# Fitting a minibinder to a charged face of an SDR oxidoreductase

Charged protein surfaces pose an awkward chemical problem. Water already solvates them well, so a binder has to repay each charge it buries with a suitable partner while also finding nonpolar surface to cover. Our target, an SDR family oxidoreductase from Lactobacillaceae, offers such a site: a mostly helical face of acidic and basic side chains, interrupted by tyrosines and an isoleucine.

The target sequence: MKTVLVLGSQKPTARLAIHELSGRDDVHLIELDDEQVDVTYEKTYLPFISDVNIIISFLGPLDVDIAFEGLFDAIRASEVTLTNFVMISTAGIDNEVTGTLQFPAGVSDVNEYLKQQRYAIKVVDEAEIPYTVIRPVTVVDQVAGPVKVYDEGEKMPTGFVSRETVARVAVQSAVEHQYVNQSIGLFQNKKDV

The starting minibinder, 63 residues long: MLSKKRVLKYALRLYLAAYEKNPKRSKKVKDILIKLYYIDDKKEANQKFRELRKVFYKVFFGE

All structures and binding effects here are computed estimates that only experiments could confirm.

The binder meets the target mainly through its first and third helices. Helix 1 runs past the target's T40, Y41, E69 and D73, while helix 3 reaches from D63 and D65 toward K115 and Y119. Each mutant is built on, and compared with, the best design so far, which we call the working design.

## R13N

R13N is likely a setback for binding. The binder's R13, in helix 1, forms salt bridges with the target's E69 and D73, although it also lies near the positive R76. Asparagine is short and neutral and only grazes those acids. Losing the salt bridges apparently costs more than is saved by removing repulsion from R76, so we keep arginine.

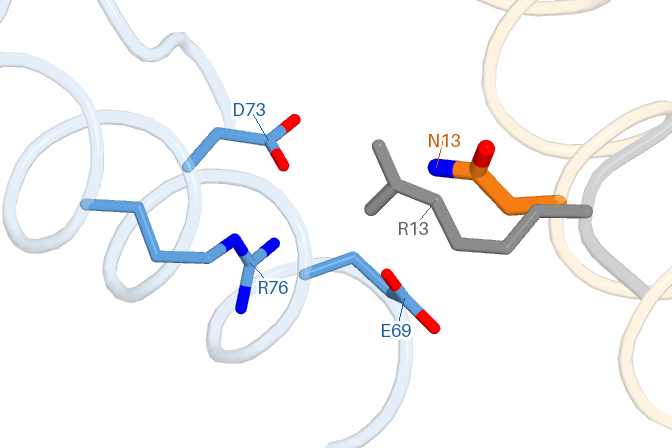
R13N with the target's E69, D73 and R76, showing the old side chain in gray, the new one in orange and target residues in blue. The close-ups each come from a single predicted structure, whose polar contacts are dashed; the description keeps to bonds found in a majority of the models.

## L2M

With L2M, binding is expected to increase. In the binder's N-terminal loop, L2 only brushes the target's T40 and I66, whereas methionine settles against I66. Its longer, flexible chain probably reaches this nonpolar spot more easily. The binder's R53 also trades its contact with I66 for a salt bridge to the target's E112, which may contribute. This mutant becomes the working design.

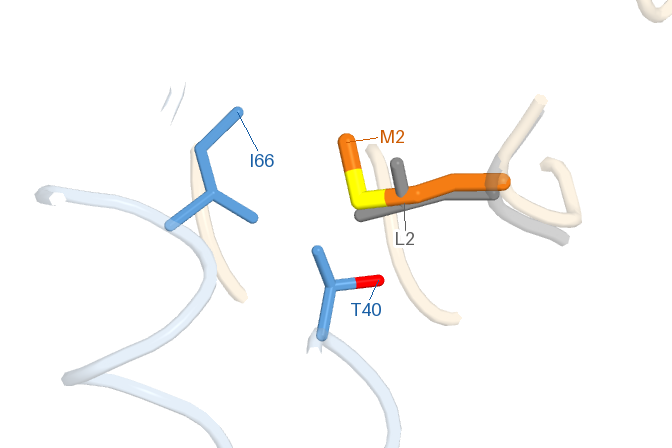
L2M beside the target's T40 and I66.

## R53Y

R53Y gives a far looser binder in the prediction. From helix 3, the binder's R53 pairs with the target's D63, D65 and E112, an acidic cluster whose charge tyrosine cannot balance. The mutant is modelled in a different placement, with Y53 hydrogen bonding to the backbone of the target's T83 and lying against P130, H177 and V180. That move suggests arginine helps hold the binder at its original site, and it stays.

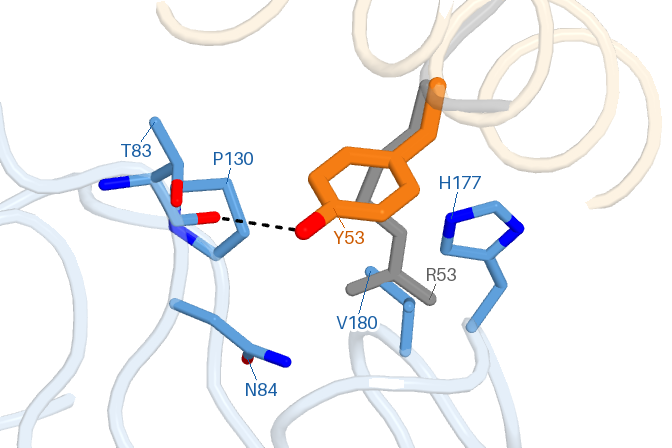
R53Y with the target's T83, N84, P130, H177 and V180, with the old binder laid onto the new pose.

## R13Y

After R13Y, the modelled interface is plausibly less stable. Tyrosine is long enough to lie against the target's E69 and D73, and it hydrogen bonds to D73, but arginine's salt bridges are gone. With both neutral replacements falling short, binder position 13 seems to need charge as well as reach. The mutation is dropped.

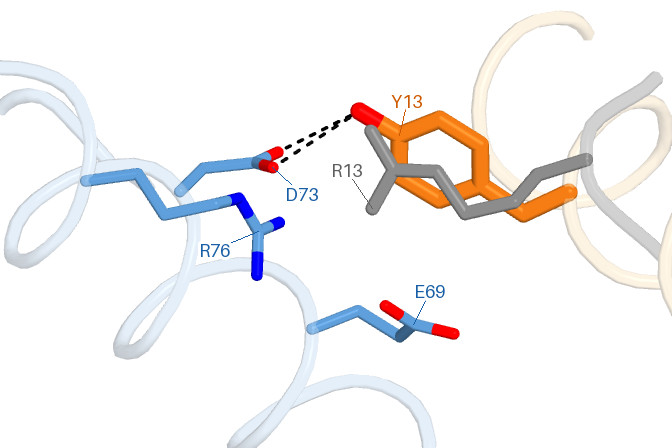
R13Y beside the target's E69, D73 and R76.

## R6L

Under R6L, the interface is predicted to become stronger. The binder's R6, in helix 1, has a salt bridge to the target's D38, a hydrogen bond to T40 and contact with Y41. Leucine gives up the polar interactions and simply rests against T40 and Y41. Exposed salt bridges often yield little once desolvation and lost flexibility are paid for, so covering the threonine and the aromatic ring may be the better bargain. R6L joins L2M in the working design.

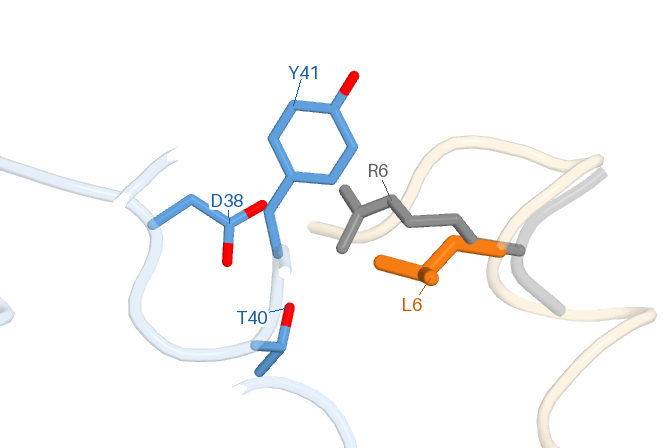
R6L with the target's D38, T40 and Y41.

## F56Q

What F56Q does, in the model, is sharply reduce binding. The binder's F56, in helix 3, lies against the target's Y119. With glutamine there, the binder cannot be placed reliably, so we have no new contacts to interpret. A flexible amide is probably a poor substitute for a nonpolar ring next to that tyrosine. Phenylalanine stays.

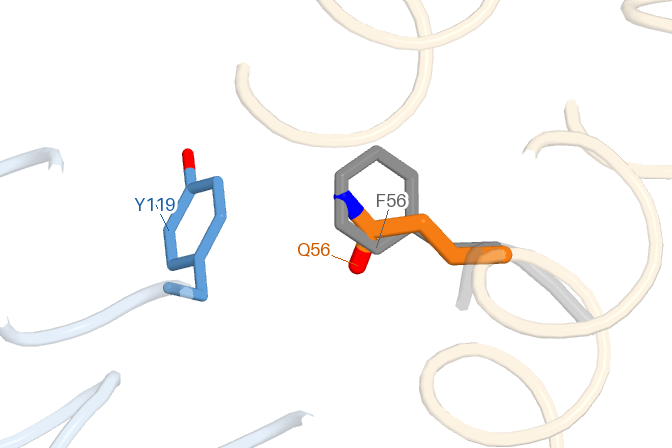
F56Q near the target's Y119, with the mutant laid onto the earlier design's pose.

## R53K+K54P

R53K+K54P is likely a major setback for binding. Lysine at binder position 53 keeps the salt bridges to the target's D63 and D65 but loses the one to E112. Next door, K54 only skims the target's D109 and E112, and proline skims just E112. Proline also lacks a backbone NH and could disrupt helix 3. This mutant alone cannot apportion the blame, and neither mutation is kept.

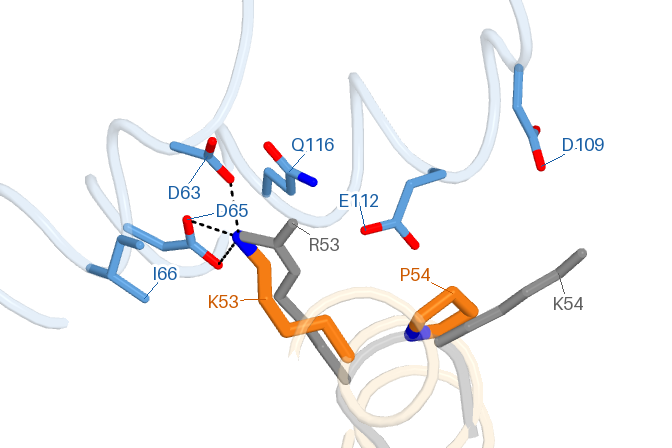
R53K+K54P with the target's D63, D65, I66, D109, E112 and Q116.

## L14A

With L14A, binding is expected to fall steeply. The binder's L14, in helix 1, touches the target's Y119, while alanine makes no lasting contact, and the whole binder shifts. Its M2 leaves I66, L6 leaves Y41, and K9 loses its salt bridge to E42. The binder's K42 picks up the target's Y41 and D73, and its N46 meets I66, evidently without compensating. Leucine's bulk seems to help seat the binder, so it remains.

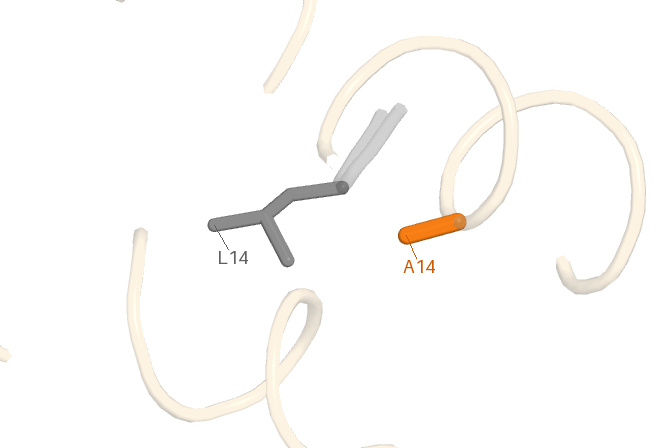
L14A, with the old binder laid onto the new pose and no target residue close enough to draw.

## P23R

P23R is predicted to bind about as tightly as the working design. Position 23 lies in a binder loop where neither proline nor arginine makes a persistent contact with the target. The added charge appears to have no partner, and the working design is unchanged.

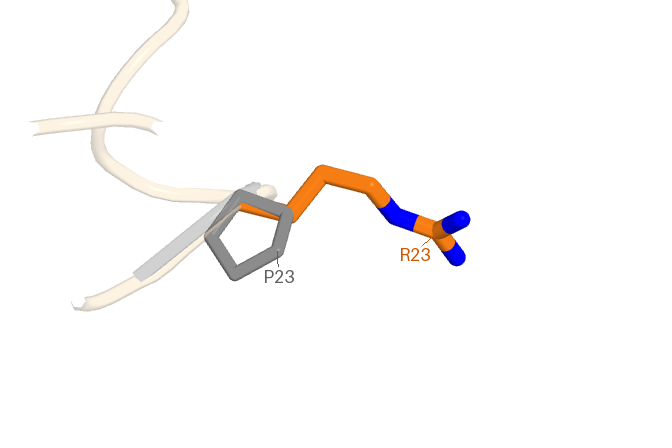
P23R, with no target residue close enough to draw.

## L6R+L16F

After L6R+L16F, the modelled interface is plausibly less stable. The binder's restored R6 again bonds to the target's D38 and T40 and touches Y41, while position 16, also in helix 1, stays clear of the target as either residue. Elsewhere, the binder's R53 swaps E112 for I66, and its F60 gains contact with Y119. The result fits the earlier preference for leucine at position 6, though L16F could share responsibility. We discard both.

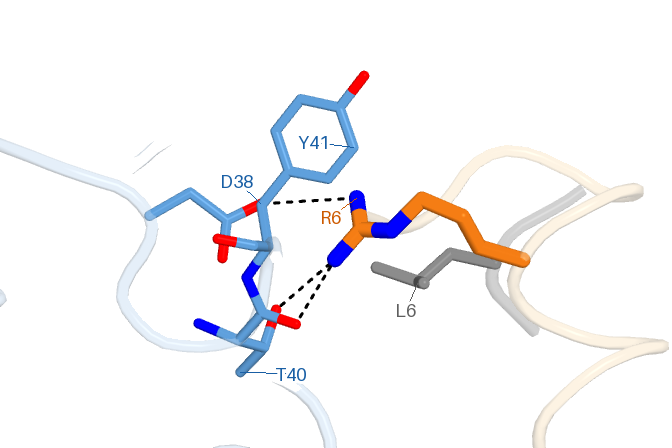
L6R with the target's D38, T40 and Y41.

## A17V+I32N

Under A17V+I32N, the computed interface becomes stronger. In the binder's helix 1, A17 has no lasting target contact, while the larger valine just reaches the target's Y119. The binder's F60 also comes to rest against that tyrosine. Position 32, in helix 2, stays off the interface before and after. Fuller nonpolar cover of Y119 is a reasonable explanation, but the contact changes are modest and neither mutation is tested alone. Both enter the working design.

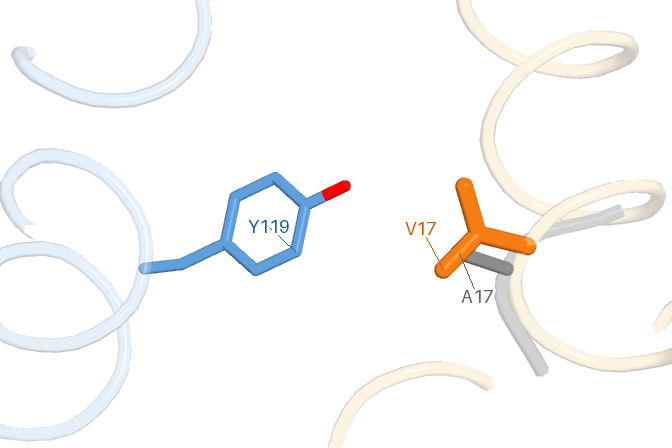
A17V beside the target's Y119.

## R53K

What R53K does on its own is greatly reduce predicted binding. The binder's K53 pairs with the target's D63 and D65 and touches I66, but again misses E112. The binder's R50 gains a salt bridge to D63, while its L6 loses contact with T40.

So lysine can do serious damage without a neighboring proline. Positive charge alone seems insufficient here, probably because arginine's longer reach and broad guanidinium group span the acidic cluster better. We retain R53.

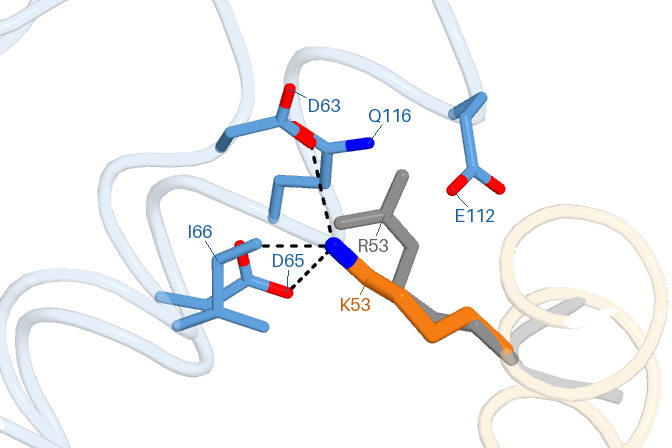
R53K with the target's D63, D65, I66, E112 and Q116.

## Y10W

Y10W is likely a setback for binding. The binder's Y10, in helix 1, hydrogen bonds to the target backbone at T40 and G70 and lies against E69. Tryptophan keeps the T40 bond and touches I66, E69 and G70, but loses the G70 bond. The binder's L14 also parts from Y119, and its K54 from E112. The larger ring may disturb the fit across both helices, so tyrosine stays.

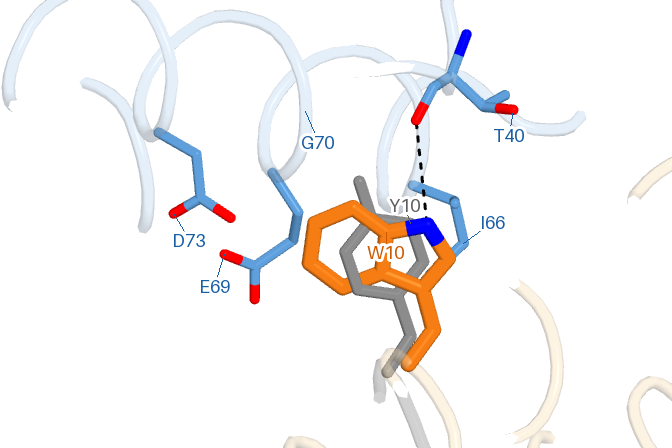
Y10W with the target's T40, I66, E69, G70 and D73.

## F61I+E63R

With F61I+E63R, binding is expected to drop sharply. Near the end of helix 3, the binder's F61 rests against the target's K115 and R118, and its terminal E63 forms a salt bridge with K115. The mutant yields no trustworthy bound arrangement. Isoleucine removes a flat ring that suits those long side chains, and arginine puts positive charge beside a basic patch. Either could be responsible, and neither is kept.

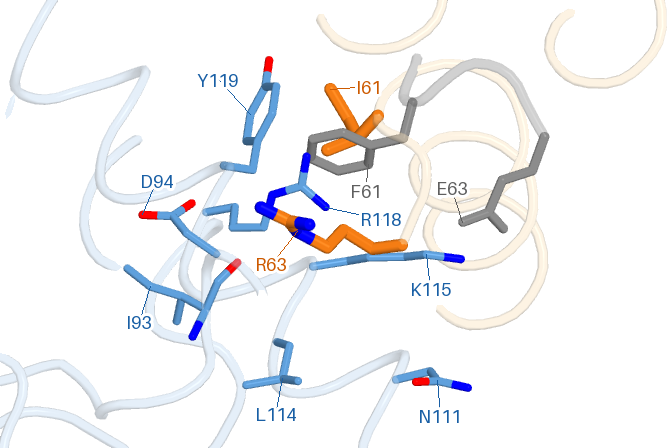
F61I+E63R near the target's K115, R118 and Y119, with the mutant laid onto the earlier design's pose.

## L6F+F61M

L6F+F61M is predicted to bind far more loosely. At binder position 6, phenylalanine keeps contact with the target's T40 but leaves Y41 for I66, E69 and G70. The binder's Y10 loses its hydrogen bonds to the T40 and G70 backbone, and its K54 loses contact with E112. At position 61, methionine still touches K115 and R118. Crowding of Y10 by the new ring is plausible, although F61M cannot be cleared. Both are dropped.

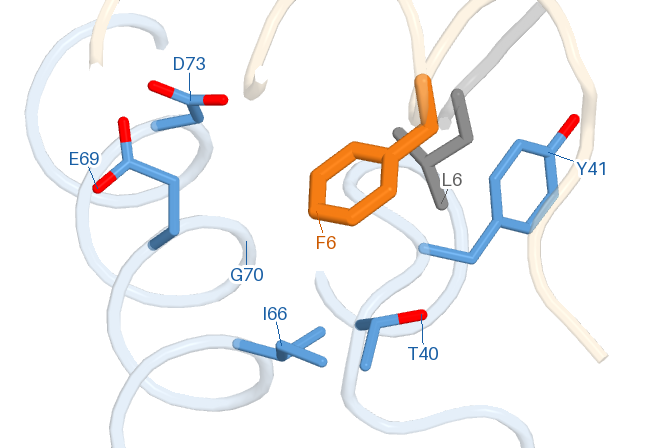
L6F with the target's T40, Y41, I66, E69, G70 and D73.

## What this target wants

The best design overall carries L2M+R6L+A17V+I32N. It is predicted to bind far better than the starting minibinder, and its interface is modelled with confidence.

Its sequence: MMSKKLVLKYALRLYLVAYEKNPKRSKKVKDNLIKLYYIDDKKEANQKFRELRKVFYKVFFGE

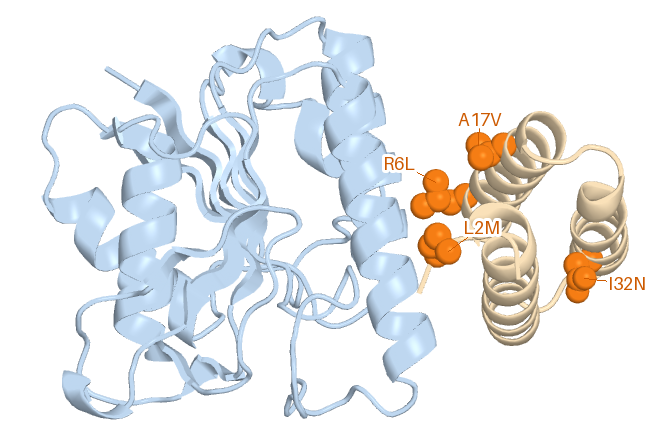
The final complex, with the target in pale blue, the binder in pale orange and side chains that differ from the start as orange spheres.

At the target's acidic clusters, the predictions favor arginine: binder R13 for E69 and D73, and R53 for D63, D65 and E112. Neutral replacements fare worse at both positions, and even lysine falls well short at 53. The binder's K9 and E63 also pair with opposite charges, though neither is tested alone.

Around the target's T40, Y41 and I66, the predictions favor medium-sized nonpolar side chains, methionine at binder position 2 and leucine at 6, beside a Y10 that can hydrogen bond to the target backbone. Around the target's Y119 they favor nonpolar bulk, especially binder L14 and F56. The binder's Y57, F60 and F61 extend that cover toward K115, R118 and K122, although their individual contributions remain unresolved.

The modelled results argue against shrinking L14, making position 56 polar or enlarging Y10 to tryptophan. Paired mutations also suggest caution with a ring at position 6, proline within helix 3, and changes to F61 and E63. A possible salt bridge is not reason enough to choose arginine: the predictions favor it where acids cluster, but prefer leucine beside the target's T40 and Y41.